Side-chain swaps in a minibinder against a BrnT family toxin

A phenylalanine on the N-terminal loop marks this site on the target, a BrnT family toxin. The site continues across several strands to the end of a helix. The binder is a helical minibinder of 73 residues.

Target sequence: MSLNFDLSRIVGFDWDNGNIDKNLKKHKVTNEESEGVFSNNPYVSEDIQHSEKEQRLQALGKTNQGRLLFISFTIRKLDQKLKIRVISCRDMNRKEEVKYEKIQRNT

Starting design: QSLREALYALLIRALRNVRRAKNQNPEAYRSAKTMLRSIMRQMRDEGFLNISEGEIDAFFDSDDDFFFDFFDQ

Here is the predicted structure of the unmutated complex.
């Protein structure tokens, strides 16, 4: 097997005026909470319903304090860097919670 | 394409977290390795990483020198 990945790249988050305050104002989710999800075994999938117009991904995950979040995001590539751009971040609904709990149990 | 790039980004982050946690405390180190293992399994399940469950297990059961050498290819 060949591991054809450049693991020396830097991965950060892409915050600017377009998204820096949006999720705090709309959903009371801090940027720190959303970033934490990406370090806590998130389940990541493609957003099939929105993929036709825009390349969007979804994460189901948990903050360090146990808050269950749904995150819509994309990946930006800049030279040697990859950046996670959070588009929308909110609490999971009940169907998402059940799905996430089932996935975590089988992992 | 997009899912592959997302899991690739998470793999990079998970590996950096393991390297950092090694010098912090045993609980942080175990937690970071659990995240890395989970990402590798997701990548295998999606077909982005050609590695068996046995190879993953052997890798994570190995000593630190062998473990980190795998990623220095």
């Amino acid at each position: 097997m060949s591991l054809n990945f450049d693991l020396s790249r830097i991965v950060g988050f892409d915050w600017d005026n377009g998204n820096i305050d949006k999720n705090l104002k709309k959903h009371k989710v801090t940027n720190e909470e959303s970033e934490g999800v990406f370090s806590n075994n998130p389940y990541v999938s493609e957003d099939i319903q929105h993929s036709e117009k825009e390349q969007r991904l979804q994460a189901l995950g948990k903050t360090n304090q146990g808050r269950l979040l749904f995150i819509s995001f994309t990946i930006r590539k800049l030279d040697q860097k990859l950046k996670i751009r959070v588009i929308s971040c909110r609490d999971m609904n009940r169907k998402e919670e059940v799905k996430y709990e089932k996935i975590q149990r089988n992992t | 394409q997009s899912l592959r790039e997302a899991l690739y980004a998470l793999l990079i982050r998970a590996l950096r977290n393991v390297r950092r946690a090694k010098n912090q405390n045993p609980e942080a180190y175990r937690s970071a390795k659990t995240m890395l293992r989970s990402i590798m399994r997701q990548m295998r399940d999606e077909g982005f990483l050609n590695i068996s469950e046995g190879e993953i297990d052997a890798f994570f059961d190995s000593d630190d020198d062998f473990f980190f050498d795998f990623f220095d290819q």

All structures and binding effects here are computed, and only experiments could confirm them. Each variant is compared with the template, meaning the best design so far, beginning with the starting design.

Variant 1. I12W is expected to hurt badly. In helix 1 of the binder, I12 lies against target L7, R9 and V11. With tryptophan there, the binder cannot be placed reliably, which suggests that the indole is too large for the space.

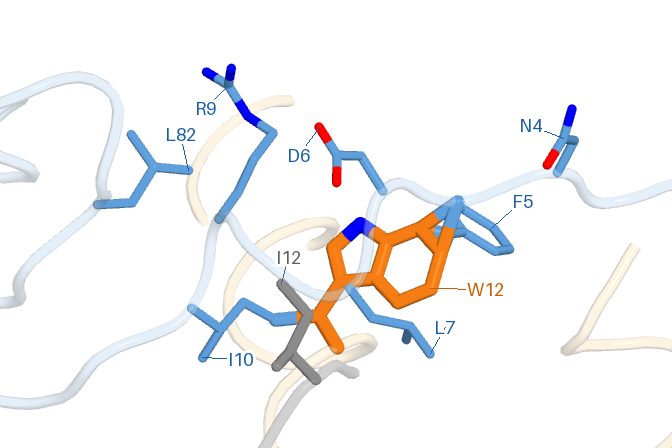
I12W, with the old side chain in gray, the new one in orange, and target residues including L7, R9 and I10 in blue. Only one of the repeated predictions is pictured each time, with dashes for its possible hydrogen bonds; the text counts only contacts that most of the models share.

Variant 2. R16K is expected to make little difference, so the template stays. Binder R16, in helix 1, hydrogen-bonds to the backbone of target R9. Lysine keeps the charge but makes no lasting contact, so that bond appears dispensable.

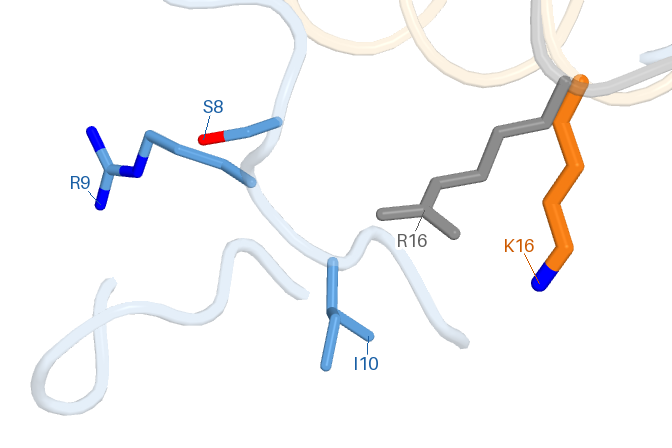
R16K beside target S8, R9 and I10.

Variant 3. A6P is expected to hurt severely. Binder A6 rests on target strand residues L57 and F73, whereas the variant has no dependable binding mode. Proline lacks an amide hydrogen and may distort helix 1 where a close fit matters.

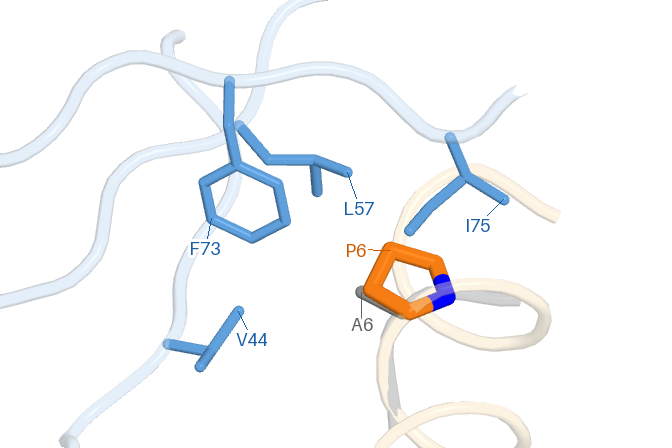
A6P overlaid on the template's pose, with target V44, L57, F73 and I75.

Variant 4. The swap A9G is expected to hurt a great deal. Binder A9 touches target V11 from helix 1, and without its methyl group the docking becomes uncertain. Glycine probably costs both a snug nonpolar contact and some helix stability.

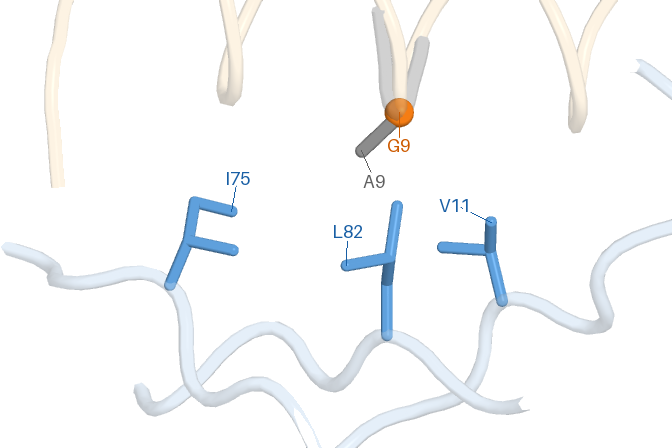
A9G overlaid on the template's pose, with target V11, I75 and L82.

Variant 5. M35R, in helix 2, is expected to hurt badly. Methionine lies across target S39, N41 and P42, and arginine exchanges this for a hydrogen bond to target N40. Binder L11 and F71 gain contact with target F5, but binder R4 loses it, and binder Y8 stops packing against target D6 and R9. The long, charged side chain may shift how the binder sits.

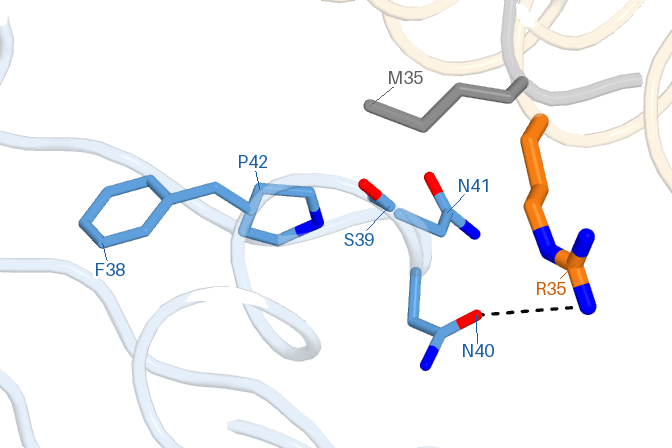
M35R with the target stretch from F38 to P42.

Variant 6. R16N is expected to be roughly neutral and is not kept. Asparagine gives up the bond to the target R9 backbone, while the backbone of binder M35 gains one to target N41. As with lysine, losing the arginine seems to cost little.

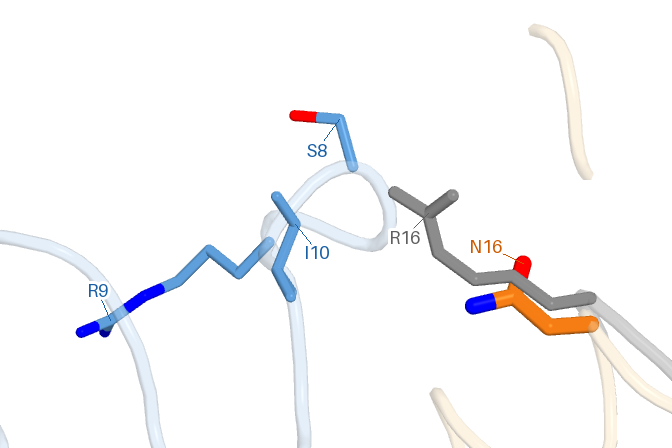
R16N beside target S8, R9 and I10.

Variant 7. Y8W is expected to hurt severely. From helix 1, binder Y8 nestles among target F5, D6, R9 and L82 and hydrogen-bonds to the D6 backbone. Tryptophan yields no convincing complex, plausibly because it is bulkier and lacks the hydroxyl.

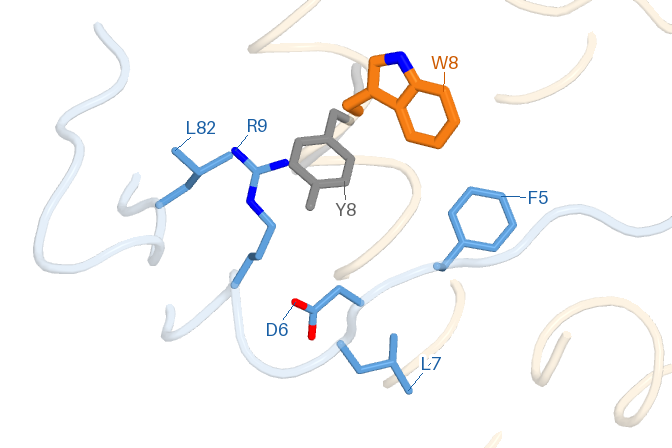
Y8W among target F5, D6, L7, R9 and L82.

Variant 8. In helix 4, F71M is expected to hurt greatly. The phenylalanine presses against target L7, which methionine only grazes. A broad, rigid ring seems to cover this leucine better than a flexible chain does.

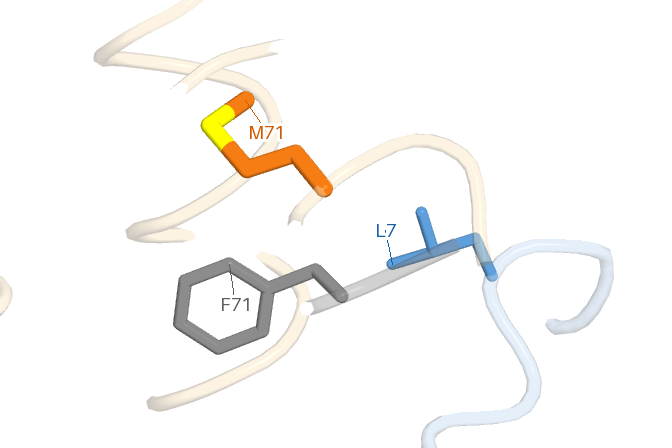
F71M next to target L7.

Variant 9. I12L is expected to hurt badly. Isoleucine's contacts with target L7, R9 and V11 give way to an uncertain placement. Leucine has the same volume but branches differently, so, taken with I12W, this suggests that the position depends on shape as well as hydrophobicity.

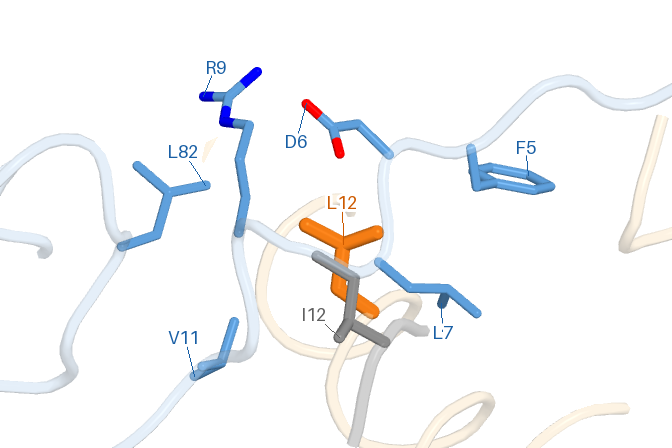
I12L with target residues including L7, R9 and V11.

Variant 10. M43W is expected to hurt a great deal. Binder M43 reaches from helix 2 to target F5, the phenylalanine of the N-terminal loop. The variant finds no reliable fit, perhaps because a rigid indole cannot adapt to that ring as methionine can.

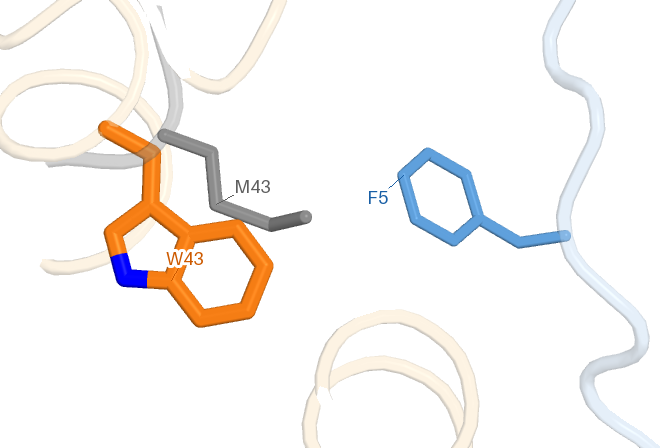
M43W overlaid on the template's pose, with target F5.

Variant 11. L3S, at the start of helix 1, is expected to hurt severely. Binder L3 covers a strand surface formed by target V44, S45, E46 and L57. Serine leaves the complex poorly defined and is probably too short and polar to cover this patch.

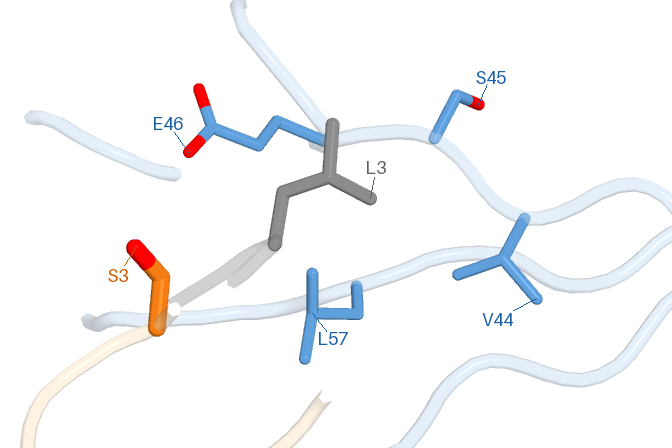
L3S overlaid on the template's pose, with target V44, S45, E46 and L57.

Variant 12. A28K is expected to help, and this variant becomes the template. Neither alanine nor lysine at this helix 2 position stays in touch with the target, so the contacts do not explain the gain.

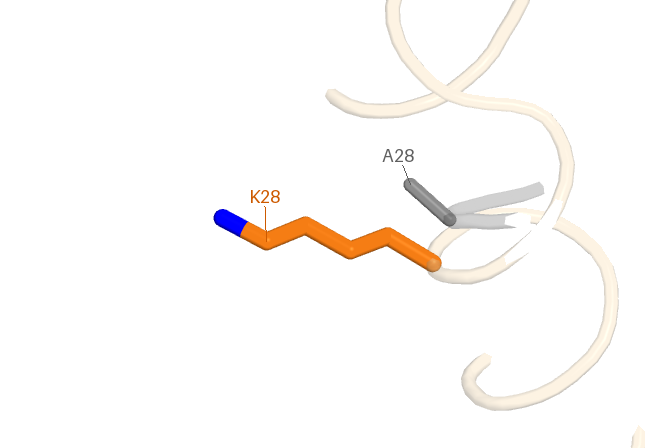
A28K, with no target residue near enough to be drawn.

Variant 13. On the new template, A6M is expected to hurt badly. Alanine fits against target L57 and F73, but with methionine no trustworthy arrangement emerges. Crowding is the likely cause, consistent with a close fit that proline also disturbs.

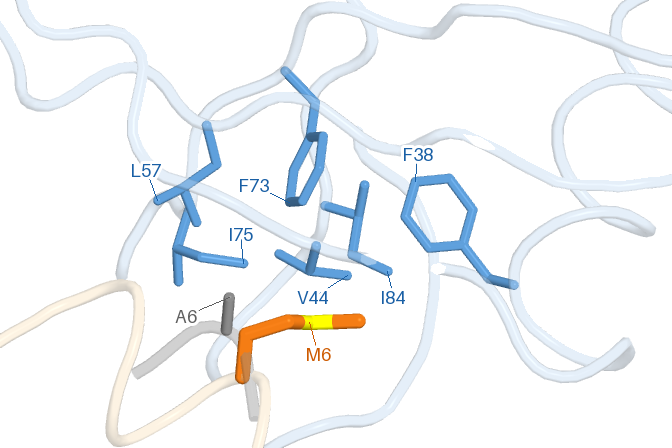
A6M with target residues including L57, F73 and I75.

Variant 14. Q42L is expected to hurt greatly. In the template, binder Q42 on helix 2 hydrogen-bonds to the backbone of target V44. Leucine cannot make that bond and the docking becomes unreliable, suggesting that this stretch of strand needs a polar partner.

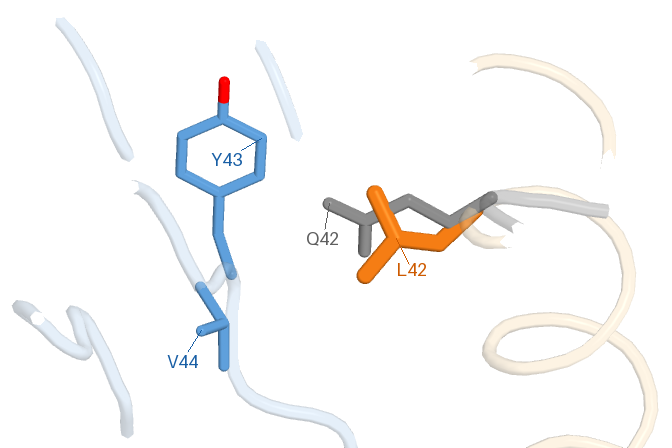
Q42L overlaid on the template's pose, with target Y43 and V44.

Variant 15. A9R is expected to hurt severely. Alanine sits against target V11, while arginine leaves the binder without a clear position. Since glycine also does poorly, the spot appears suited to a small nonpolar side chain.

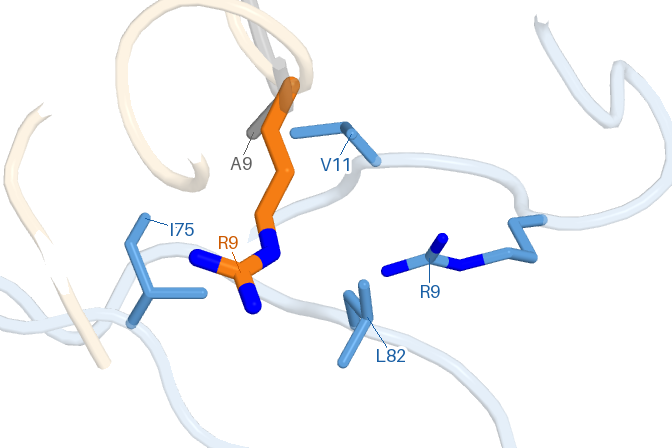
A9R with target R9, V11, I75 and L82.

Variant 16. F48N, in a binder loop, is expected to hurt a great deal. F48 only brushes target F5, yet the asparagine variant cannot be docked with confidence. So light a contact hardly explains the loss; the ring may instead support the binder's own fold.

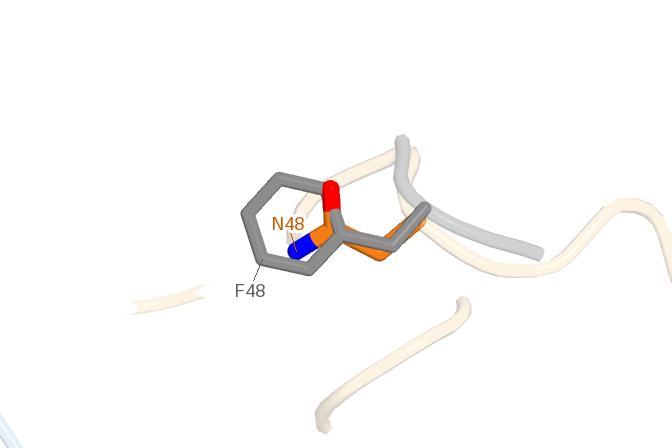
F48N, with no target residue within drawing range.

Variant 17. S2A is expected to change little and is not adopted. Binder S2, just before helix 1, touches target Q55. Alanine touches both Q55 and target L57, so either small side chain seems to fit.

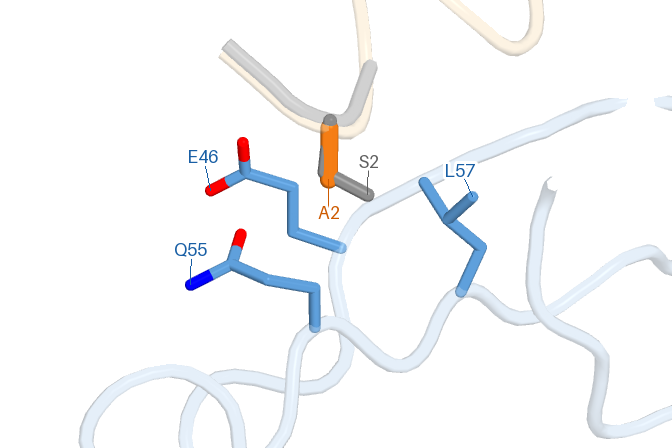
S2A with target E46, Q55 and L57.

Variant 18. M35T is expected to help, and it joins A28K in the template. Methionine packs against target S39, N41 and P42. Threonine still touches S39, hydrogen-bonds to the backbones of S39 and N41, and bonds further to N41 through its side chain and its own backbone. Binder Q42 gains a bond to the target P42 backbone, while binder S38 loses its bond to target N41. A short hydroxyl-bearing side chain appears to match this polar turn better than methionine or the long arginine.

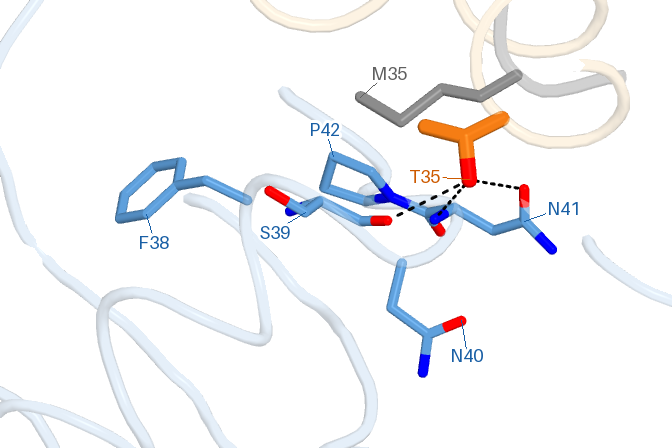
M35T with the target stretch from F38 to P42.

Variant 19. S2A, repeated on the updated template, is expected to have little effect and is left out. Binder S2 now hydrogen-bonds to target Q55 and touches Q55 and L57. Alanine keeps the packing without the bond, which implies that the hydroxyl adds little.

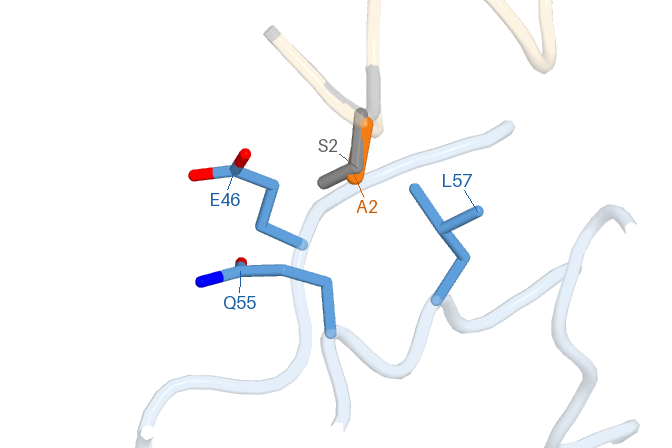
S2A beside target E46, Q55 and L57.

The best design overall carries A28K/M35T. It is predicted to be a large improvement on the start, and its interface is modelled with confidence.

Final sequence: QSLREALYALLIRALRNVRRAKNQNPEKYRSAKTTLRSIMRQMRDEGFLNISEGEIDAFFDSDDDFFFDFFDQ

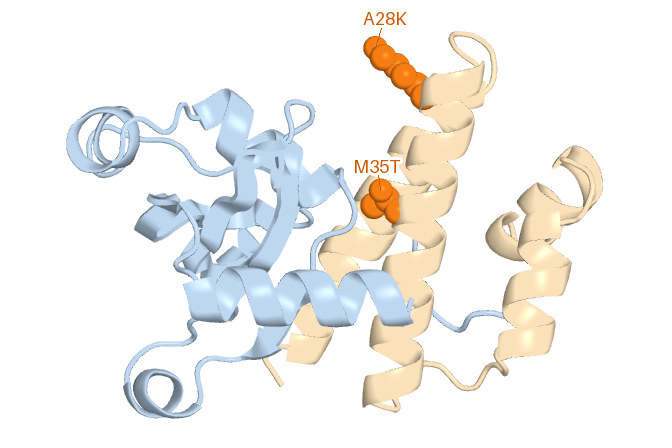
The final complex, with the target in pale blue, the binder in pale orange and the side chains changed by A28K/M35T as orange spheres.

The predictions favor a binder whose first helix fits the target closely. That means a hydrophobic L3 over target V44 and L57, alanine at position 6 against target L57 and F73, and alanine at position 9 against target V11. Along the target's N-terminal loop they favor binder Y8 with its hydrogen bond to the target backbone, beta-branched I12, flexible M43 on target F5 and aromatic F71 on target L7.

Along target S39 to V44, the preference is for neutral polar side chains that can bond to backbone, as binder T35 and Q42 do. Binder K28 and F48 are also favored, for reasons the contacts leave open, while positions 2 and 16 tolerate the swaps tried. The predictions argue against added bulk at binder positions 6, 8, 9, 12 and 43, altered branching at 12, proline or glycine on the contact face of helix 1, arginine at 35, and the loss of either the leucine at 3 or the amide at 42.